Shaping a nanobody against a Parasutterella transglutaminase-like protein

The starting design was a nanobody of 113 residues, which lay against its target using CDR2, part of CDR3 and a good stretch of framework. The target was a transglutaminase-like domain-containing protein from Parasutterella, possibly just one domain of it. All the structures and binding outcomes here were computer predictions, and none was measured.

Target sequence: MVNSSQRNGFGAAAYYRYPTQLTTLTGTLKDYFEANKVEDAPVALAEYWLTKIGTDFRYQKGITTTVTAAHEAWELGAGVCQDFAHILLAFLRAQNVICRYVAGLTTGEGASHAWVEVFDGEAWIGVDPTHQRFCDDNYVKISQGPDFSFCALERGVFMGAADQSMSAKCKLVEI

Starting nanobody: QVQLQESGGGLVQAGGSLRLSCAASGNISSIKTMGWYRQAPGKEREFVAAILSDGNTYYADSVKGRFTISRDNAKNTVYLQMNSLKPEDTAVYYCASGGPRYWGQGTQVTVSS

The predicted pose of the binder on its target:
């Protein structure tokens, strides 16, 4: 009865395909999507959209918060890596792409980072809309989920003390 | 193809220390970033520590000041020195390459009170 239908409704594809409150495609974000959308395979779509976002959305600290939704960040015209990832998720999910939010680290910044993984039918492919590139072996995943709120546990990550001229603290969630 | 093998787990009293090792073999020239994760029974796998290709190290808040990640490139081995162990550190510990692309099979750490 209920048990058999539960298994069909809780597959990994359903968990990562469904829009969330933070990745809702509405307002001017939806208008932009409709004006620019193309059809392609999941990974090619991810590459297309990360380029579009990089052209039309700016990186800027201090104007969004961890609860700012993709469409709200888009209205502001700028945000941080979380906002880039949520915007990409909004676009991809509108085109039925299975994709997820990833929180972690990458070389060069020494602070927490966020990106997207896209399922191509066989494997999860990392895509970084902030840096407009596919993820390579220099990315360390710490947690994943449908959006930031599923990754936003009260856990931090500290930079090692071996050679620190600055104090760095980043907040990451469990995988 | 890369293989990762953890070792050094075991049973230890609270307050004690263990050193985990993760030996890499195969086409290891592509492995630059390594991390440690752990999974306690009934819980999701969580990040513990990482050493990135630039040599910088990062730690989960729960292990700050107690755990140290290091790498010996000559031995193709990454270590996790675990000091001041607590019962909540009990878990299977996994090493992983960047991505993560490759995982070890895991080693059990049990901290008795």
């Amino acid at each position: 009865m209920v048990n058999s239908s539960q298994r069909n409704g809780f597959g990994a594809a359903a968990y990562y395909r469904y829009p969330t409150q933070l990745t809702t495609l509405t307002g001017t974000l939806k208008d932009y999507f409709e004006a620019n959308k193309v059809e392609d395979a999941p990974v090619a779509l991810a590459e297309y959209w990360l380029t579009k976002i990089g052209t039309d959305f700016r990186y800027q600290k201090g104007i969004t918060t961890t609860v700012t939704a993709a469409h709200e960040a888009w209205e502001l015209g700028a945000g941080v890596c979380q906002d880039f990832a949520h915007i990409l998720l909004a676009f991809l999910r509108a085109q039925n792409v299975i994709c997820r939010y990833v929180a972690g680290l990458t070389t060069g910044e020494g602070a927490s980072h966020a990106w997207v993984e896209v399922f191509d039918g066989e494997a999860w492919i990392g895509v970084d809309p902030t840096h407009q590139r596919f993820c390579d072996d220099n990315y360390v995943k710490i947690s994943q989920g449908p959006d930031f709120s599923f990754c936003a546990l009260e856990r931090g990550v500290f930079m090692g003390a071996a050679d620190q001229s600055m104090s760095a603290k980043c907040k990451l969630v469990e995988i | 193809q890369v293989q990762l093998q953890e070792s050094g787990g075991g049973l230890v009293q609270a307050g004690g220390s263990l050193r985990l090792s993760c030996a890499a073999s195969g086409n290891i020239s592509s492995i630059k970033t390594m991390g440690w994760y752990r999974q306690a029974p009934g819980k999701e796998r969580e990040f513990v520590a990482a050493i990135l290709s630039d040599g910088n190290t990062y730690y989960a808040d729960s292990v700050k000041g107690r755990f140290t990640i290091s790498r010996d490139n000559a031995k193709n081995t990454v270590y996790l020195q675990m000091n001041s162990l607590k019962p909540e550190d009990t878990a299977v510990y996994y090493c992983a390459s960047g991505g993560p692309r490759y995982w070890g099979q895991g080693t059990q750490v049990t901290v008795s009170s």

Residues are numbered sequentially along each chain, without an antibody numbering scheme. The nanobody's Phe47 and Ala50 rested on the target's Val140, while its Tyr37 and Gly99 hydrogen-bonded to the target backbone at Lys141 and Tyr139. CDR2 ran from the target's Leu105, Thr106 and Thr107 to its Phe158, Met159 and Gly160. Each variant was made from the best design so far and compared with it.

The first variant changed tyrosine 58 to lysine in CDR2 and glycine 98 to glutamine in CDR3. Tyr58 had lain against the target's Leu105, Gly110 and Met159, and Gly98 had grazed its Asp137 and Tyr139. The variant ranked far worse, with no reliable placement on the target. Losing the ring or crowding the glycine's position could each have been responsible.

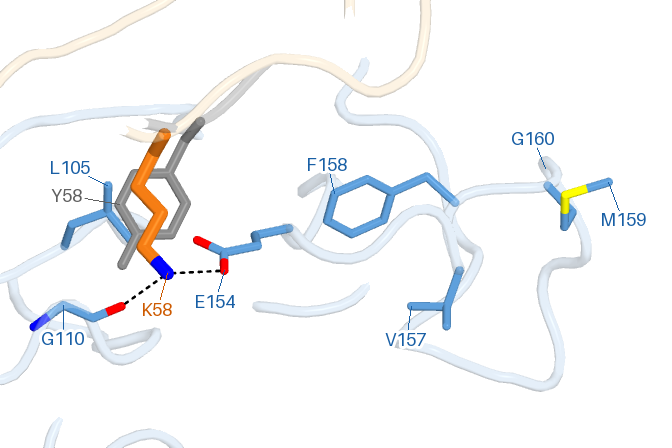
Tyrosine 58 to lysine near the target's Leu105, Gly110 and Met159, with the old side chain gray, the new one orange and target residues blue. In every panel, a dashed line is a polar contact in that particular model; the text goes by what most predictions agree on, which may be fewer bonds.

In CDR1 came serine 30 to tyrosine and lysine 32 to isoleucine. The old residues had only brushed the target's Asp137 and Asn138, respectively. Predicted binding was greatly impaired, and the complex became uncertain. Such light contacts hardly explain this, though both replacements brought greasier groups toward a polar loop.

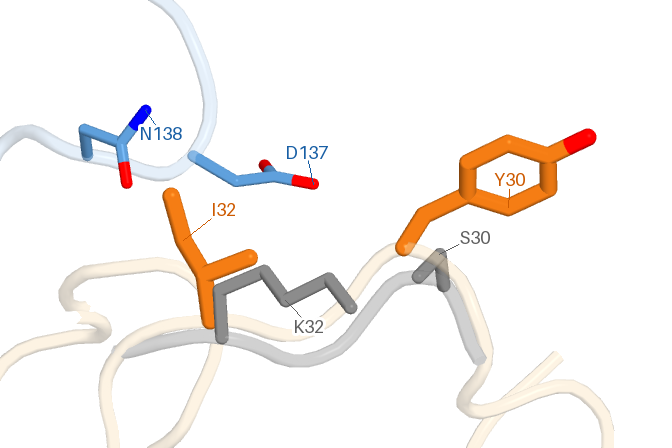
Serine 30 to tyrosine and lysine 32 to isoleucine, overlaid on the earlier pose beside the target's Asp137 and Asn138.

Tyrosine 58 to isoleucine, on its own, replaced the ring lying against the target's Leu105, Gly110 and Met159. It ranked far worse and gave no dependable pose. Being hydrophobic was apparently not enough here, perhaps because a short, branched side chain cannot cover the same surface.

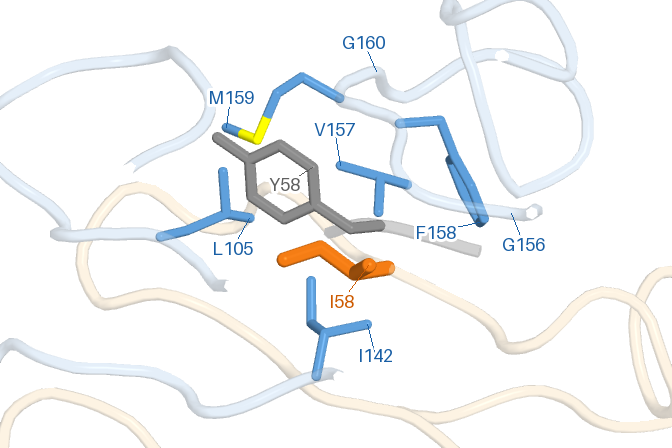
Tyrosine 58 to isoleucine near the target's Leu105, Val157 and Met159.

Leucine 52 to glutamine altered a CDR2 residue nestled against the target's Thr106 and Thr107. The variant was predicted to bind much more weakly, and its position was unresolved. A polar amide was probably a poor substitute for leucine's nonpolar packing.

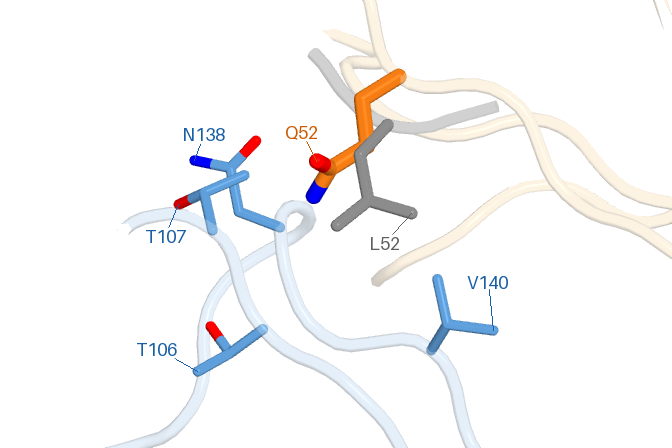
Leucine 52 to glutamine, superimposed on the earlier pose by the target's Thr106, Thr107 and Val140.

Leucine 52 to valine put a shorter hydrocarbon at the same contact with the two target threonines. This too ranked far worse, without a trustworthy pose. Together, the two results suggested that the position needed leucine's reach as well as its nonpolar character.

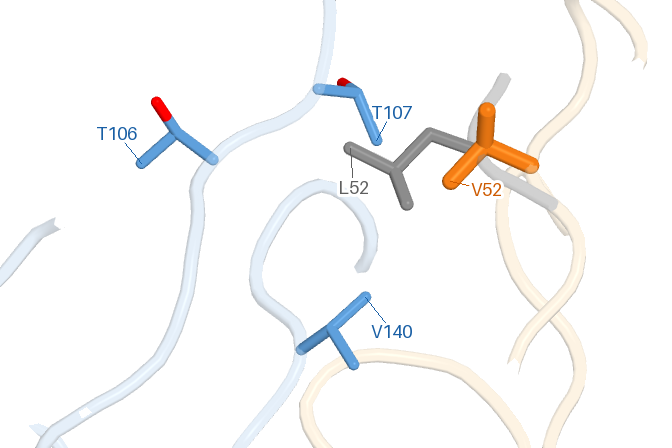
Leucine 52 to valine beside the target's Thr106, Thr107 and Val140.

Alanine 50 to glutamate changed the small CDR2 residue sitting on the target's Val140. The substitution was predicted to impair binding severely, and no convincing complex emerged. It likely forced both bulk and charge into a snug hydrophobic contact.

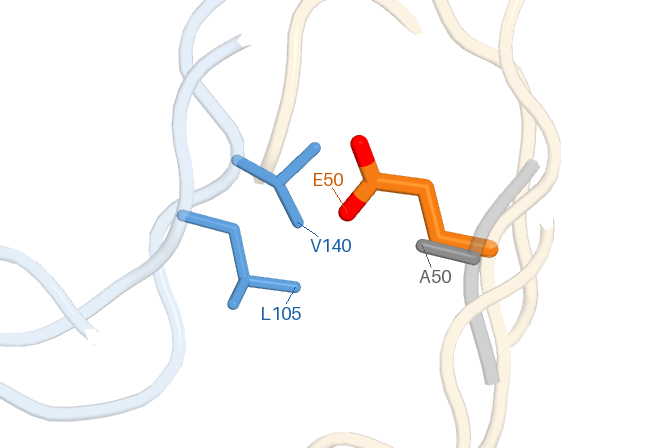
Alanine 50 to glutamate, placed on the earlier pose near the target's Leu105 and Val140.

Next, tyrosine 58 to arginine was paired with glycine 99 to leucine in CDR3. The tyrosine had covered the target's Leu105, Gly110 and Met159, and the glycine had made a backbone hydrogen bond with its Tyr139. The ranking was about the same, and the starting design was kept. In a shifted pose, Arg58 touched the target's Leu105 and hydrogen-bonded to its Gly110 backbone, while Leu99 met its Trp115, Cys135 and Tyr139. Arginine's long, flat-ended side chain may have partly imitated the ring, or the leucine may have made up for a loss.

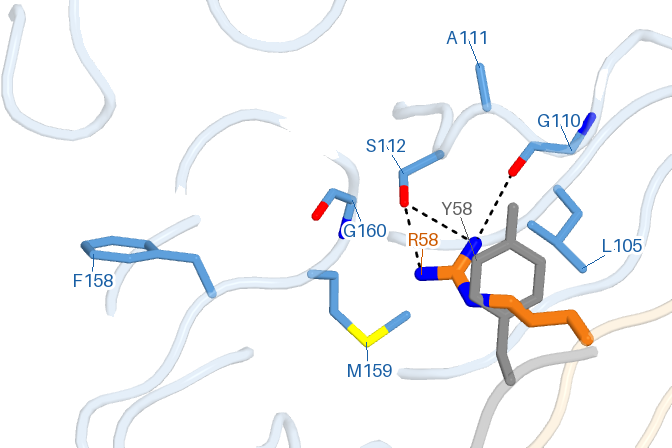
Tyrosine 58 to arginine near the target's Leu105, Gly110 and Met159.

Another variant combined asparagine 56 to leucine with tyrosine 59 to phenylalanine, both in CDR2. Asn56 had no lasting contact, whereas Tyr59 lay against the target's Gly160 and shared a backbone hydrogen bond with its Phe158. The pair ranked better and became the best design so far. Phe59 kept the tyrosine's contacts, and Leu56 just reached the target's Met159. A less polar surface may have suited this patch, but the contacts explained little, and neither substitution could be credited alone.

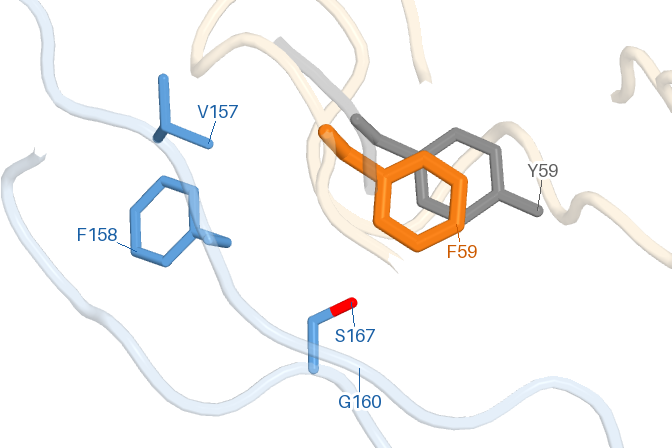
Tyrosine 59 to phenylalanine beside the target's Val157, Phe158 and Gly160.

On that background came threonine 33 to serine in CDR1 and tyrosine 58 to valine. Thr33 had skimmed the target's Asp137, Asn138 and Val140, and Tyr58 now lay on its Leu105, Val157 and Met159. Binding was predicted to be much weaker. Ser33 hydrogen-bonded to the target's Asp137 backbone, but Val58 retained only Leu105, and the nanobody moved, losing its backbone bonds to the target's Phe158 and Gly160. The valine was the likelier cause, given the isoleucine result.

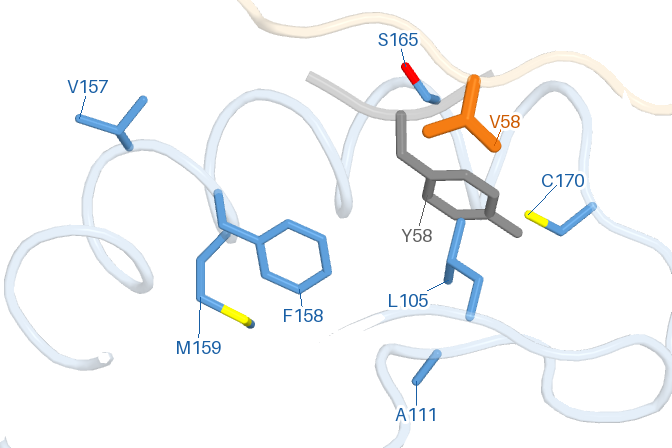
Tyrosine 58 to valine near the target's Leu105, Val157 and Met159.

Tyrosine 58 to tryptophan was then tried with proline 100 to asparagine in CDR3. The tyrosine had touched the target's Leu105, Val157 and Met159, and the proline its Lys141. This variant was predicted to bind more tightly, and both substitutions were carried forward. Trp58 added contacts with the target's Ala111 and Phe158, and Asn100 hydrogen-bonded to its Lys141 backbone, although the shifted pose cost Gly99 its bond to the target's Tyr139. The broader ring, the new hydrogen bond or both could have helped.

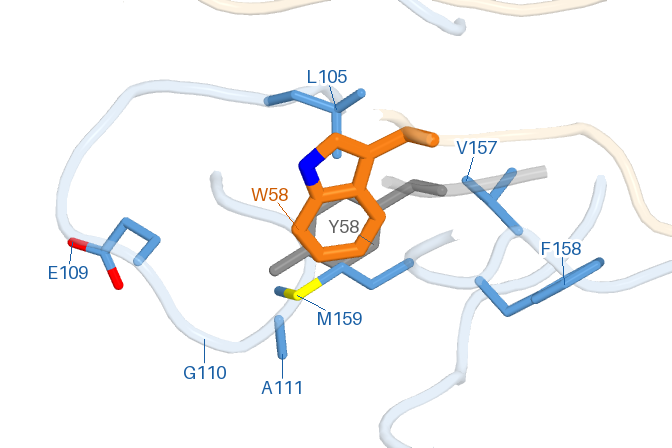
Tyrosine 58 to tryptophan among the target's Leu105, Ala111, Val157, Phe158 and Met159.

Tryptophan 58 to leucine replaced the ring spread across the target's Leu105, Ala111, Val157, Phe158 and Met159. It ranked far worse. The pose moved, and Leu58 no longer reached Ala111 or Phe158. It still touched the same residues as tyrosine had, so the breadth and flatness of the contact probably mattered more than which residues it reached.

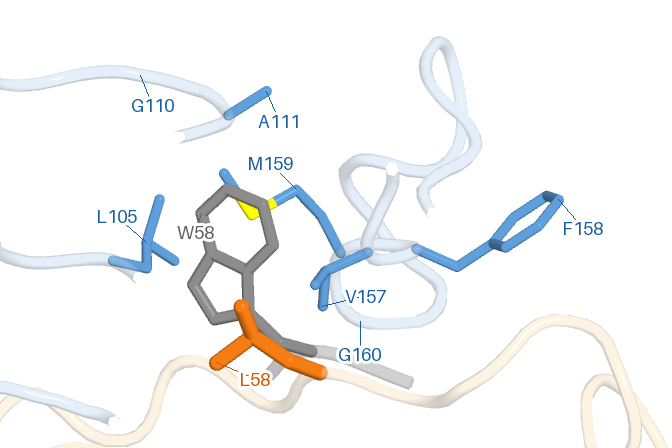
Tryptophan 58 to leucine near the target's Leu105, Val157 and Met159.

Serine 30 to asparagine came together with alanine 50 to aspartate. Ser30 had been at the fringe of the target's Asp137, and Ala50 against its Val140. The pair was predicted to impair binding greatly and left the placement in doubt. As with glutamate, an acid facing the valine was a plausible cause, although the CDR1 substitution could have contributed.

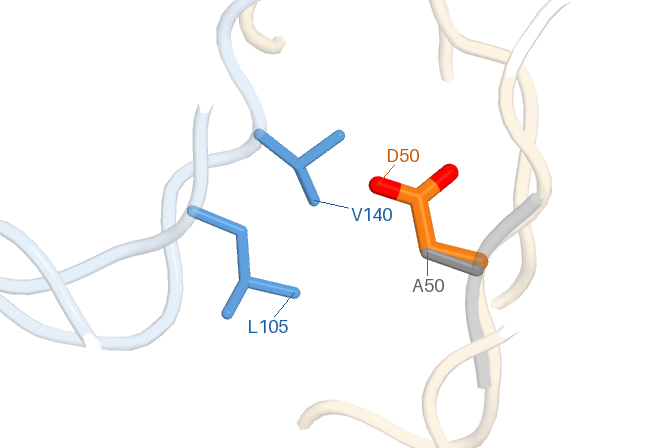
Alanine 50 to aspartate, overlaid on the earlier pose near the target's Leu105 and Val140.

Glycine 99 to asparagine gave a side chain to a residue that now only grazed the target's Asp136, Asp137 and Tyr139. The variant ranked better and took over as the best design so far. Asn99 settled against the target's Cys135 and Asp136, hydrogen-bonded to the Cys135 backbone and restored the backbone bond with Tyr139. As the pose adjusted, Asn100 lost its bond to the target's Lys141. The neutral amide probably anchored CDR3 to this acidic loop without adding repulsion.

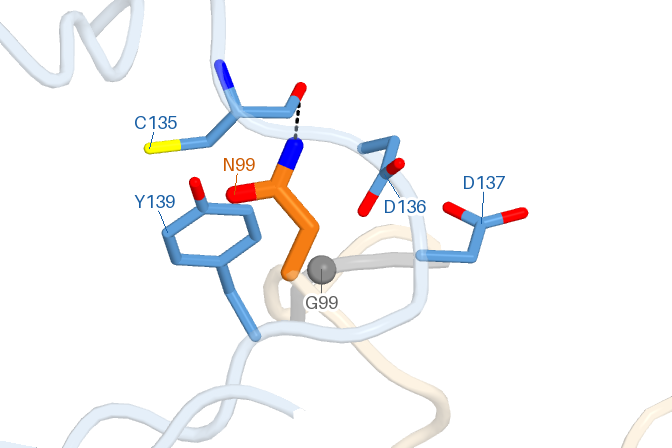
Glycine 99 to asparagine beside the target's Cys135, Asp136, Asp137 and Tyr139.

The following variant changed threonine 33 to histidine and, in CDR3, arginine 101 to asparagine. Thr33 had lightly touched the target from Asp137 to Val140, and Arg101 had formed a salt bridge with Asp137. Predicted binding was far weaker. His33 hydrogen-bonded to the target's Thr107 and pressed on its Asn138 and Val140, while Asn101 found no steady partner. The nanobody's Phe47 and Ala50 came away from Val140. The histidine may have pried that contact apart, but the missing salt bridge was also a candidate.

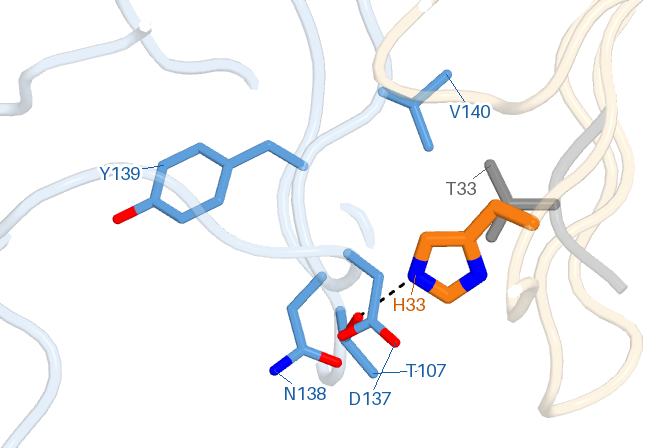
Threonine 33 to histidine near the target's Thr107, Asn138 and Val140.

Isoleucine 31 to threonine in CDR1 accompanied tryptophan 58 to tyrosine. Ile31 had made no regular contact, and Trp58 by now rested on the target's Leu105 and Ile142. The ranking was essentially unchanged, and the variant was not adopted. Thr31 stayed clear of the target, Tyr58 met its Leu105, Val157 and Met159, and Asn99 lost its packing against the target's Cys135 and Asp136. Either aromatic ring seemed able to serve, which cautioned against crediting the earlier gain to tryptophan alone.

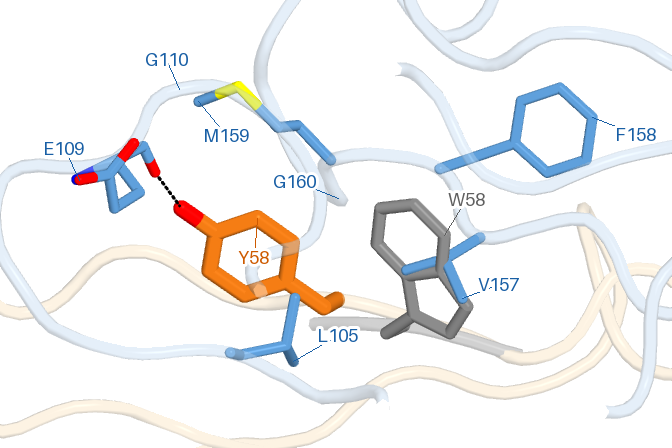
Tryptophan 58 to tyrosine near the target's Leu105, Val157 and Met159.

Asparagine 100 to tryptophan enlarged a residue that had only a glancing contact with the target's Lys141. It ranked worse. Trp100 hydrogen-bonded to the Lys141 backbone and stretched along the target as far as Gln144, but the pose shifted. The nanobody's Asn99 lost the target's Cys135, and its Phe47 lost Val140. The added surface seemed to come at the expense of more useful contacts.

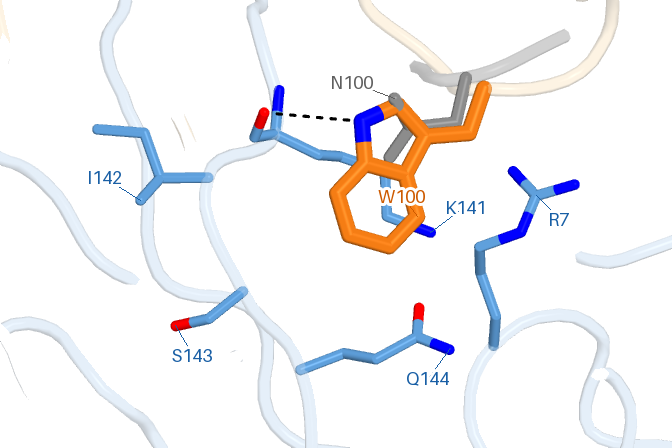
Asparagine 100 to tryptophan by the target's Lys141, Ile142, Ser143 and Gln144, with the earlier nanobody superimposed on the new pose.

Asparagine 100 to aspartate introduced a charge at that same light contact with the target's Lys141. Predicted binding hardly changed, so asparagine stayed. In a shifted pose, Asp100 formed a salt bridge with Lys141 but also approached the target's Glu117, and the attraction and repulsion may have cancelled.

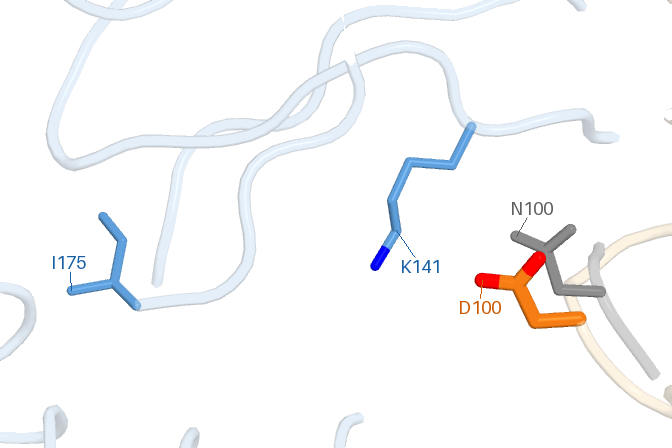
Asparagine 100 to aspartate near the target's Lys141 and Ile175.

Glycine 98 to isoleucine was combined with asparagine 99 to aspartate. Gly98 had brushed the target's Asp137 and Tyr139, while Asn99 had engaged its Cys135, Asp136 and Tyr139. The variant ranked far worse, and no pose could be trusted. Aspartate lacks the amide's hydrogen bond donor and would have faced an acidic loop, while isoleucine may have been too bulky for the glycine's place. Their effects could not be separated.

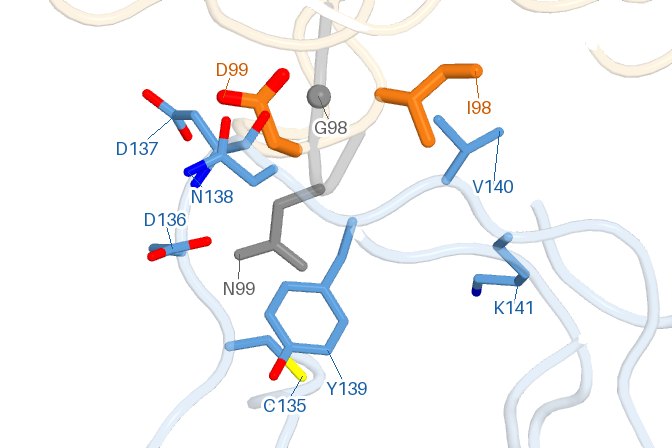
Glycine 98 to isoleucine and asparagine 99 to aspartate, overlaid on the earlier pose along the target's Cys135 to Lys141.

The best design overall carried asparagine 56 to leucine, tyrosine 58 to tryptophan, tyrosine 59 to phenylalanine, glycine 99 to asparagine and proline 100 to asparagine. It ranked far better than the start, and its interface was predicted with confidence.

Final nanobody: QVQLQESGGGLVQAGGSLRLSCAASGNISSIKTMGWYRQAPGKEREFVAAILSDGLTWFADSVKGRFTISRDNAKNTVYLQMNSLKPEDTAVYYCASGNNRYWGQGTQVTVSS

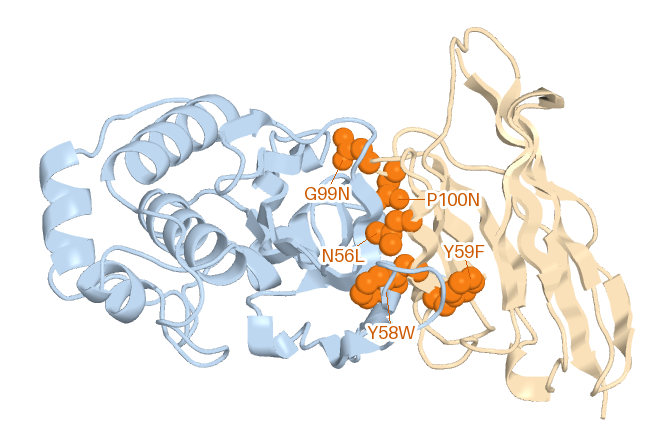
The whole final complex, with the target pale blue, the nanobody pale orange and the side chains that differ from the start as orange spheres.

What the predictions favored against this target was a closely fitted nonpolar center on its strand residues Leu105, Val140 and Ile142. On the nanobody, that meant Phe47, a small Ala50, a leucine at 52 and a broad aromatic ring at 58, either tryptophan or tyrosine. Leu56 and Phe59 were favored as a pair. Beside this center, the target's loop from Cys135 to Asn138 took polar partners: the amide of Asn99, which was the only gain traced to a single substitution, a hydrogen bond from Ser53 and a salt bridge from Arg101. The nanobody's Tyr37 held the target's Lys141 backbone, and position 100 accepted either asparagine or aspartate.

The predictions argued against acids at nanobody position 50, a shorter or polar residue at 52, branched aliphatic residues at 58 and a bulky ring at 100. Replacing Ser30, Thr33, Gly98 or Arg101, or putting an acid at 99, also looked risky, though each was tried only alongside another substitution. Extra contacts were no guarantee of better predicted binding when they displaced those around the target's Val140 and Cys135.